The surface that the binder covers on this target, a TerB family tellurite resistance protein from Arcobacteraceae, is mostly helical, with a little loop, and mixes nonpolar and charged side chains. The binder is an antibody Fv. Its residues are marked HC (heavy chain) or LC (light chain) and numbered sequentially along each chain; unmarked residues belong to the target.

Target sequence: MLLMKLEAKEKFCFLRLAHYLARIDSDYGEKEHEIIEEYCIEMGIENEEIFDFDDFNLQDTLKCFKSTKSKKIVMLELMILIHADDSFDFKEKELIEDINTTFGFTKKHMNYFSQWGKAVASLYEQGKLLIGEDFN

Starting binder: VH: EVQLVESGGGLVQPGGSLRLSCSASGFNFSNYNMHWVRQVPGKGLVWISFTNALLNITAYADSVRGRFIISRDNAKNTLYLEMNNLRGEDTAVYYCAREHKALDDWGQGTLVTVSS VL: DIQLTQSPDSLAVSLGERATINCKSSQSLLDWLGGPSYLNWYQQRPGQPPRLLIHWASRRASGVPDRFSGSGFGTDFTLTITSLQAEDVAIYYCQQSERYSATFGQGTKLEIK

The two are predicted to dock like this:
């Protein structure tokens, strides 16, 4: 939704970050896969279907994002992924909080980002249901 | 079998320095946040310091900030606490703890005594 | 800046009876992402390191008997021990881990009456 506003190299860094978040608890689900595929379509880049945790460095990846605008976009879009299956995941929460030690957003802003991501994830699921239904 | 073994405690004079070590085994050390907690004999638990696994973020209790330095060596599976400018109130048993859901696993503790 | 206050400071309870220990936080421990409150309980027997009993207000740690239970949310939390056993003589601590720090309550000494 907002990923088109990222710089070109930021899009690749975001994709790697999204894959890491989706896999941090070893429970990479169908809903997360679909959202990451939509991210790639929006950004106009190829998906990394084979993600290697050993090659991932969080600190270096976060350095890609220079502006406050880019950091907000990243946080907003990751919140969609966190809310993909309506379940709470402690490891994902810890990762978002760790990322935020670098980005520096207040808890109030983080709550607004989370509310936005939850709403978008819900609307995405509703849209999928509507295109799959016959309305007679 | 998570095991945490603290070492490096002992007697030290006020103003002195001491470095504690915590040797970890039975888990992938590099994946876990680690803490130091101390306890004055006969008194309650007091959290001292923390380092996280992914970004090496560190945090300190106000009473030790600027004097104590937490660090980790993932290659050696070892957590450290460098304690500088020690005071009498730093006399305590120092515990190393592994965070999983809370402070799930604790070492046996090592005693630090600051006395002239 | 979160302070935890336990009550009582000590209590004596007969074997087989129920013990209740309270912990009050100076700030709400409600999770901003909708998860549980990060309030934990520990047992420390004489001469031993602390042992985790309850994490996230109400979740028993592995190997902890069913007679231990935790409850509460926000600022007010309770540890309950039913059918008190002689081995439950210890000091009990609450602890918060909502922030990049941890804070312990002052401890509650539990004795057999």
């Amino acid at each position: 939704m907002l990923l088109m506003k990222l710089e070109a190299k930021e899009k690749f860094c975001f994709l790697r970050l999204a894959h890491y978040l989706a896999r941090i608890d070893s429970d990479y689900g169908e809903k997360e896969h679909e959202i990451i595929e939509e991210y790639c379509i929006e950004m106009g880049i190829e998906n990394e279907e084979i993600f290697d945790f050993d090659d991932f460095n969080l600190q270096d990846t976060l350095k890609c994002f220079k502006s406050t605008k880019s950091k907000k976009i990243v946080m907003l879009e990751l919140m969609i992924l966190i809310h993909a299956d309506d379940s709470f995941d402690f490891k994902e929460k810890e990762l978002i909080e760790d990322i935020n030690t670098t980005f520096g957003f207040t808890k109030k802003h983080m709550n607004y980002f989370s509310q936005w991501g939850k709403a978008v994830a819900s609307l995405y699921e509703q849209g999928k249901l509507l295109i799959g239904e016959d309305f007679n | 079998e998570v095991q945490l073994v603290e070492s490096g405690g002992g007697l030290v004079q006020p103003g002195g320095s001491l470095r504690l070590s915590c040797s970890a085994s039975g888990f992938n050390f590099s994946n876990y946040n680690m803490h130091w907690v101390r306890q004055v004999p006969g008194k309650g638990l007091v959290w001292i310091s923390f380092t996280n696994a992914l970004l090496n973020i560190t945090a300190y209790a106000d009473s030790v900030r600027g004097r104590f330095i937490i660090s980790r060596d993932n290659a050696k599976n070892t957590l450290y606490l460098e304690m500088n400018n020690l005071r009498g109130e730093d006399t305590a048993v120092y515990y190393c703890a592994r965070e999983h859901k809370a402070l799930d696993d604790w070492g046996q503790g090592t005693l630090v005594t600051v006395s002239s | 800046d979160i302070q935890l206050t336990q009550s009582p400071d000590s209590l004596a309870v007969s074997l087989g009876e129920r013990a209740t220990i309270n912990c009050k936080s100076s700030q709400s421990l409600l999770d901003w992402l909708g998860g549980p409150s990060y309030l934990n309980w520990y047992q420390q027997r004489p001469g031993q390191p602390p042992r985790l009993l309850i994490h996230w207000a109400s979740r028993r740690a592995s190997g902890v008997p069913d007679r231990f239970s935790g409850s509460g949310f926000g600022t007010d939390f309770t540890l309950t021990i039913t059918s008190l056993q002689a081995e439950d003589v210890a000091i009990y601590y609450c602890q918060q881990s909502e922030r990049y720090s941890a804070t312990f309550g002052q401890g509650t000494k539990l004795e057999i009456k």

All structures and outcomes here come from computation, and none has been measured. Each candidate is built on and compared with the baseline, the best design so far. The first baseline is the starting binder, which has no reliable modelled pose.

What does HC N52H + LC D31Y, in CDR-H2 and CDR-L1, do to the starting binder?

Prediction: A loss, and the baseline stands. Neither design settles convincingly on the target, so contacts cannot explain the difference.

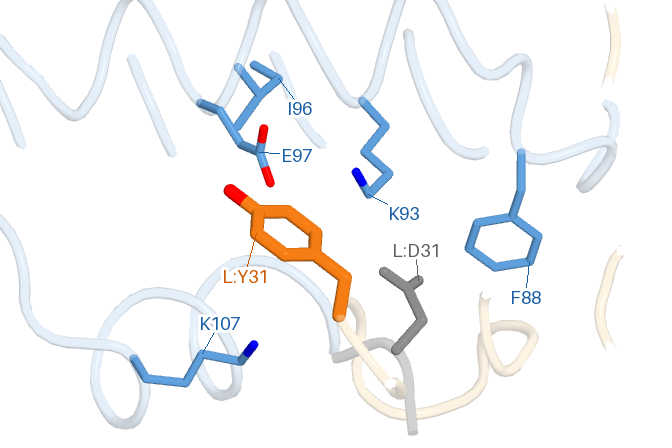
LC D31Y near F88, K93 and E97, with the old side chain gray, the new one orange and target residues blue. The close-ups each come from a single predicted structure, whose polar contacts are dashed; some don't hold up in repeat predictions, and the text doesn't count them.

How does HC Y32F + LC L33K, in CDR-H1 and CDR-L1, fare?

Prediction: The modelled interface improves, and both replacements enter the baseline. A credible pose emerges, with LC K33 lying against I82 and H83 and hydrogen-bonding to the S87 backbone. Lysine's long carbon stem and polar tip seem suited to this double role. HC F32 makes no consistent contact, though an indirect contribution is possible.

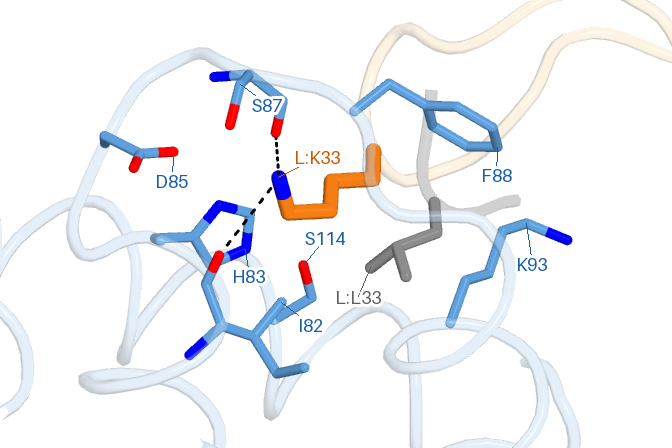
LC L33K beside I82, H83 and S87.

What follows from HC A53H + LC L29D, in CDR-H2 and CDR-L1?

Prediction: A gain, and both are carried forward. Neither position holds a contact before or after, so the effect is probably indirect. LC K33 gains a salt bridge to E92, and LC R99 trades its bridge to E94 for hydrogen bonds to T101 and the E97 backbone. The LC W32 hydrogen bond to E97 and the LC E98 bridge to K107 disappear.

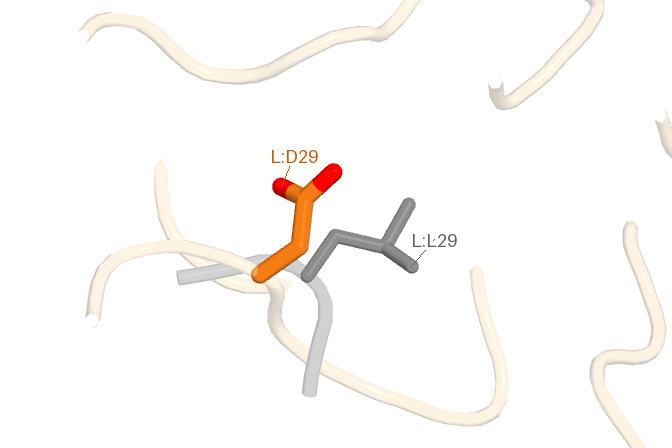
LC L29D, with no target residue near enough to draw.

What happens with HC N33Q + LC K33D, in CDR-H1 and CDR-L1?

Prediction: A large loss, leaving the baseline unchanged. HC Q33 turns a faint touch on E94 into a hydrogen bond. LC D33 meets F88 and forms a salt bridge with K93, but gives up lysine's contacts with I82, H83, S87 and E92. LC R99 also loses its hydrogen bonds. Aspartate may be too short and polar to fill the vacated space.

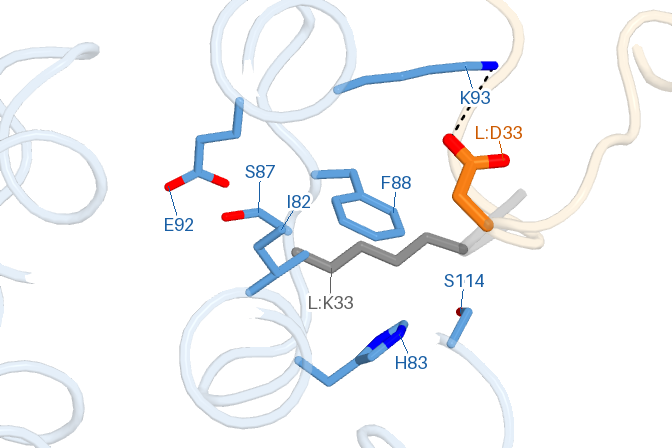
LC K33D among I82, H83, E92 and K93.

How does LC K33N + LC W56M, in CDR-L1 and CDR-L2, compare?

Prediction: The modelled interface deteriorates, and neither is kept. LC N33 exchanges lysine's contacts for packing on F88. LC W56 rests against F88 and F90, whereas methionine has no lasting contact, and neighbouring LC P36 and LC Y38 lose packing too. The two phenylalanines plausibly prefer a broad aromatic partner.

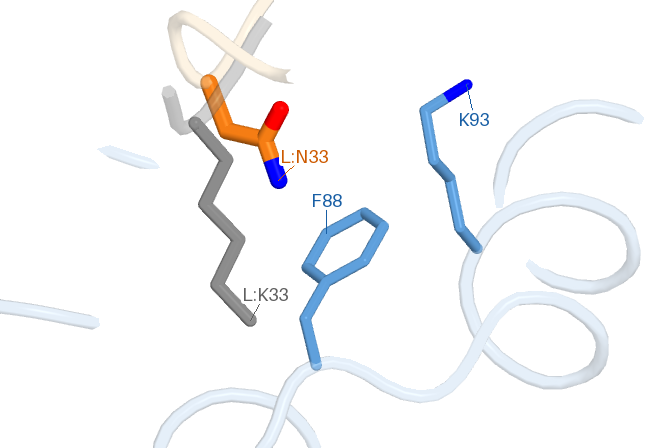
LC K33N near F88 and K93, with the old binder overlaid on the new pose.

What is the effect of HC L55N + LC Y38F, in CDR-H2 and CDR-L1?

Prediction: The loss is large, and the baseline stays. HC L55 ordinarily nestles among L58, Q59, L62 and D98, while LC Y38 lies against F90 and K93. The candidate has no dependable pose. Putting an amide against leucines could be costly, as could removing tyrosine's hydroxyl, and the two effects cannot be separated.

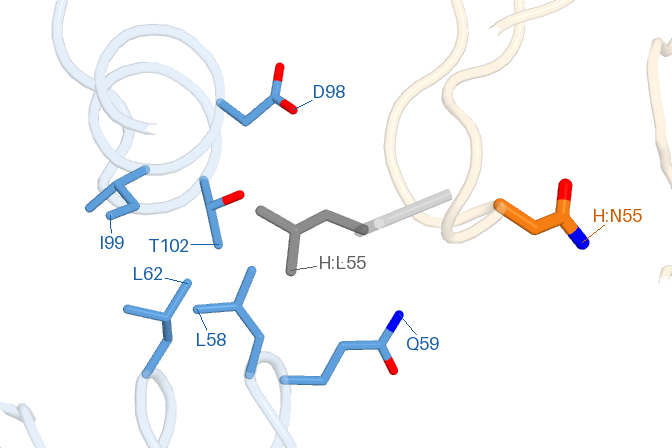
HC L55N near L58, Q59, L62 and D98, with the candidate overlaid on the earlier pose.

Where does HC H100N + LC G34D, in CDR-H3 and CDR-L1, lead?

Prediction: To a gain, and a new baseline. HC N100 only grazes F90, as histidine does, and LC D34 brushes F88 and K118 where glycine has no regular contact. LC W32 gains packing on E97 and N111 and a hydrogen bond to E97, while LC K33 lets go of H83 and E92. A better-seated tryptophan may help, although its E97 contacts also appear in rejected candidates.

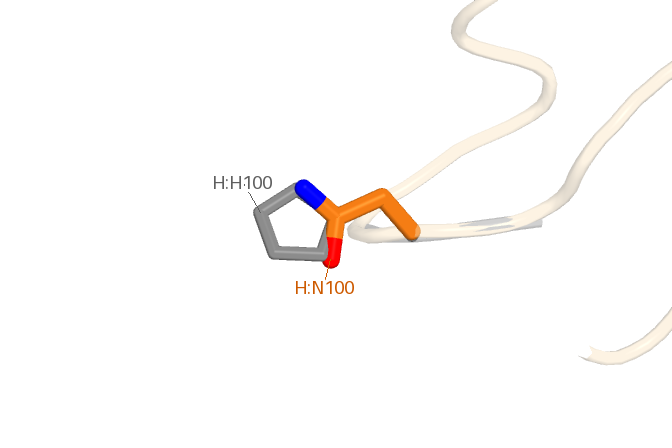
HC H100N, with no target residue within drawing range.

What comes of HC L54P + LC W32M, in CDR-H2 and CDR-L1?

Prediction: A loss, so both are dropped. Proline preserves leucine's contact with L58. LC W32 packs among M79, I82, K93, I96, E97, M110, N111 and S114, hydrogen-bonding to E97 and, through its backbone, to S114. Methionine forfeits those bonds and the packing on I82, E97 and N111, and the LC D31 salt bridge to K93 goes too. This site appears to suit tryptophan's wide ring and hydrogen-bond donor.

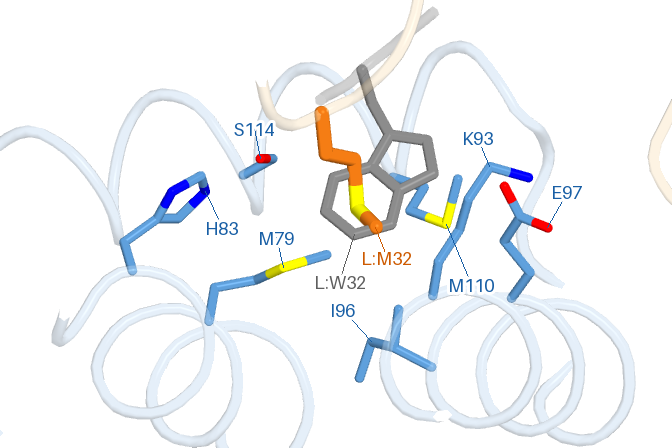
LC W32M among M79, I96, E97, M110 and S114.

How does the interface respond to HC N56P + HC K101R, in CDR-H2 and CDR-H3?

Prediction: It improves in the model, and the baseline takes both. HC P56 packs against Q59, which asparagine only skims, and HC R101 just reaches F90, where lysine has no stable contact. Proline may also steady the loop, but either replacement could account for the gain.

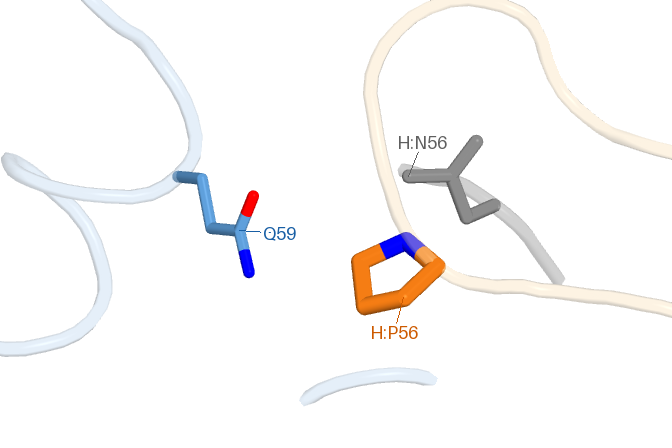
HC N56P beside Q59.

What about LC K33I + LC R99L, in CDR-L1 and CDR-L3?

Prediction: A gain, and both are adopted. LC K33 by now only packs on I82, and isoleucine instead lies against H83 and K93. LC L99 keeps arginine's packing on E97. Neither basic residue forms a salt bridge in this baseline, so nonpolar side chains may supply the packing without the cost of burying charge.

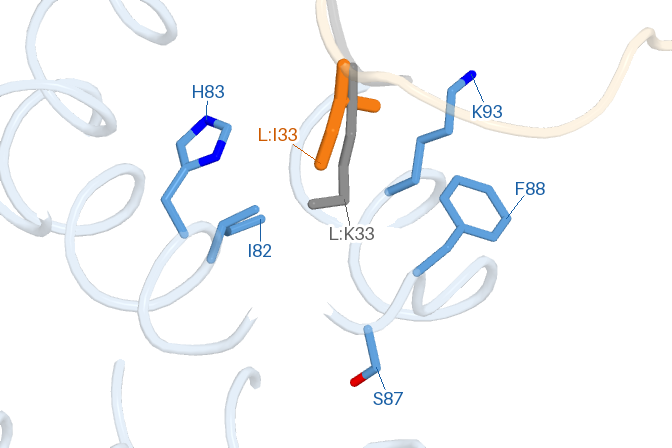
LC K33I near I82, H83 and K93.

How does HC N52Y + LC Y38W, in CDR-H2 and CDR-L1, turn out?

Prediction: The modelled interface deteriorates sharply, and the baseline holds. HC N52 hydrogen-bonds to D98 and LC Y38 packs on F90 and K93, but with both enlarged, no trustworthy pose remains. Crowding at either position is a possible cause.

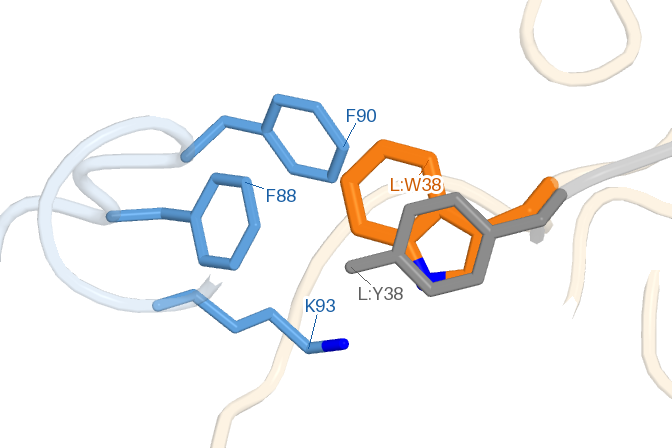
LC Y38W near F88, F90 and K93, with the candidate overlaid on the earlier pose.

What results from HC N52E + HC P56D, both in CDR-H2?

Prediction: A large loss, and neither is retained. HC E52 replaces the hydrogen bond to D98 with a negative charge close to both E94 and D98, which probably repels them. HC D56 loses proline's hold on Q59. Some contacts form elsewhere, but HC L55 leaves L62 and HC I57 leaves D98 and T101.

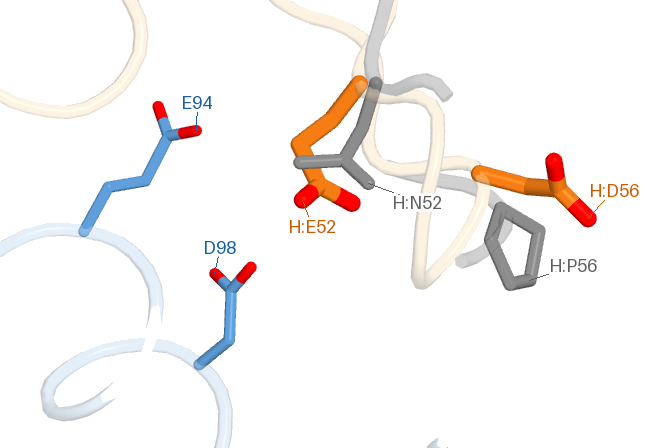
HC N52E near E94 and D98, with the old binder overlaid on the new pose.

What does HC L55Y + HC P56Y do in the same loop?

Prediction: It brings a loss, and the baseline is unchanged. HC Y56 still packs on Q59, but HC Y55 merely grazes that residue, giving up leucine's fit among L58, L62 and D98. The ring may be too bulky there. New light-chain contacts, including an LC D34 salt bridge to K118, do not make up the difference.

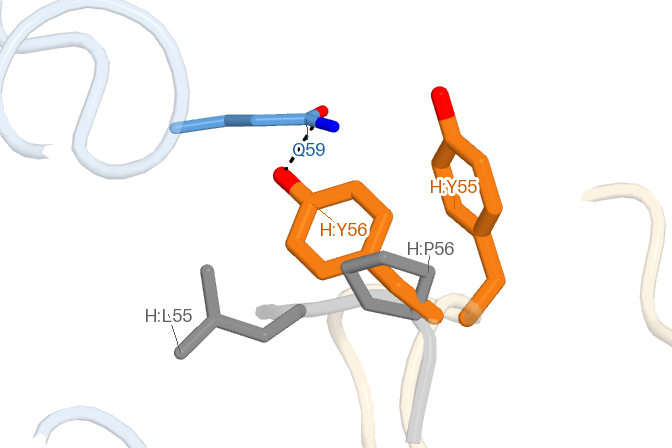
HC L55Y + HC P56Y near Q59, with the old binder overlaid on the new pose.

How does HC P56A + LC L99G, in CDR-H2 and CDR-L3, perform?

Prediction: The modelled interface deteriorates greatly, so the pair is discarded. Alanine loses the packing on Q59, glycine loses that on E97, and LC Y100 no longer hydrogen-bonds to the E97 backbone. Besides removing contact surface, both replacements may loosen their loops.

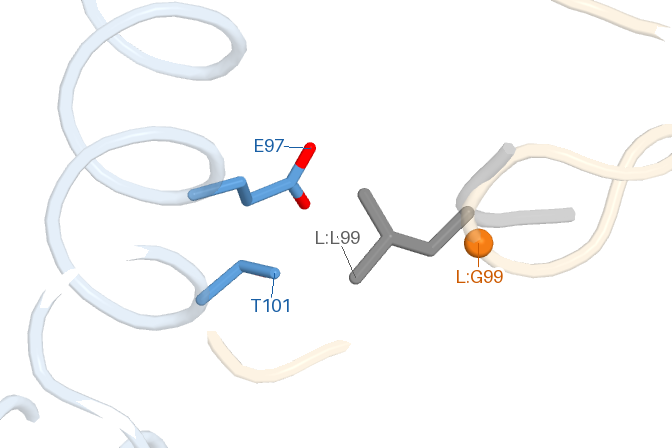
LC L99G near E97 and T101.

What changes with HC P56F + LC Y38D, in CDR-H2 and CDR-L1?

Prediction: There is a loss, and the baseline remains. HC F56 fails to keep proline's contact with Q59, and LC D38 loses tyrosine's packing on F90 and K93. Despite its opposite charge, aspartate does not pair with K93, suggesting that ring packing matters more here.

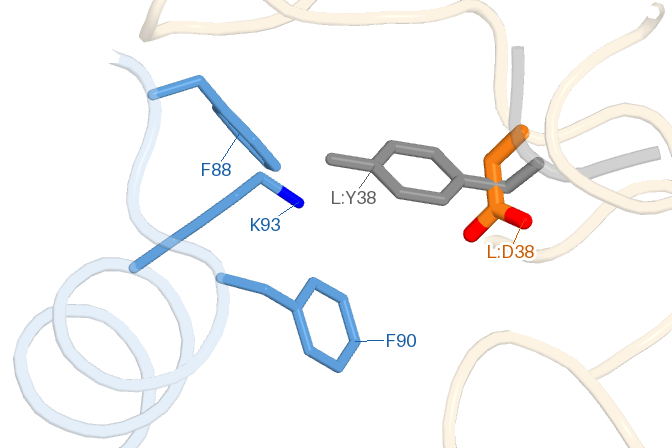
LC Y38D near F88, F90 and K93.

What is the outcome of HC I57Q + LC D34G, in CDR-H2 and CDR-L1?

Prediction: A large loss, and neither carries forward. HC Q57 keeps isoleucine's contact with T101 but loses D98, and LC G34 gives up a light touch on F88. HC L55 slips off L62, LC I33 moves from H83 to F88, and LC Y100 loses its bond to the E97 backbone. The spread of changes suggests a shifted fit that either replacement could cause.

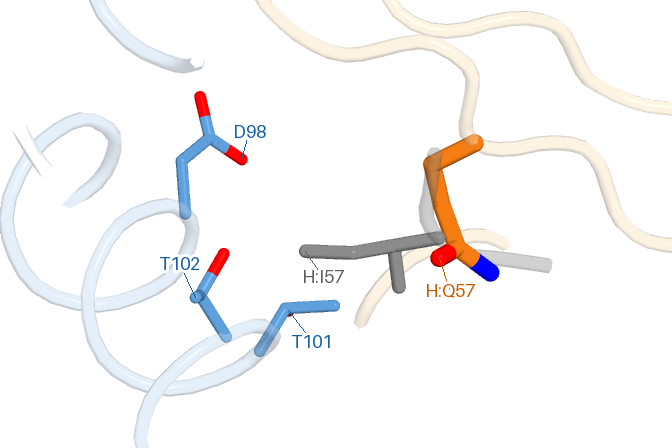
HC I57Q near D98, T101 and T102.

The best design overall carries HC Y32F + A53H + N56P + H100N + K101R and LC L29D + L33I + G34D + R99L. It has a confidently modelled interface and a large predicted gain over the start.

Final binder: VH: EVQLVESGGGLVQPGGSLRLSCSASGFNFSNFNMHWVRQVPGKGLVWISFTNHLLPITAYADSVRGRFIISRDNAKNTLYLEMNNLRGEDTAVYYCARENRALDDWGQGTLVTVSS VL: DIQLTQSPDSLAVSLGERATINCKSSQSDLDWIDGPSYLNWYQQRPGQPPRLLIHWASRRASGVPDRFSGSGFGTDFTLTITSLQAEDVAIYYCQQSELYSATFGQGTKLEIK

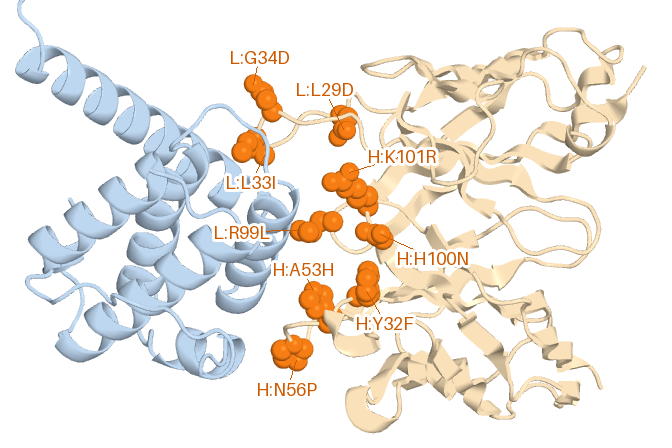
The whole final complex, with the target pale blue, the binder pale orange and side chains that differ from the start as orange spheres.

Because replacements come in pairs, preferences at single positions are inferences. On the light chain, the predictions favor tryptophan at LC 32, between M79, I96 and M110, and aromatic cover for F88 and F90 from LC Y38 and LC W56. They favor aspartate at LC 31 to pair with K93, isoleucine at LC 33 against H83 and K93, and leucine at LC 99 against E97. Beside it, LC Y100 hydrogen-bonds to D98, T101 and the E97 backbone.

On the heavy chain, CDR-H2 carries most of the contact. The predictions favor a small neutral hydrogen-bonding residue at HC 52 for D98, followed by compact nonpolar side chains: HC L55 against L58 and L62, HC P56 against Q59, and HC I57 against D98 and T101. They argue against added negative charge near E94 and D98, rings at HC 52 or HC 55, short polar residues at LC 33, replacing LC Y38 even with another aromatic, and trading away packing for an isolated salt bridge.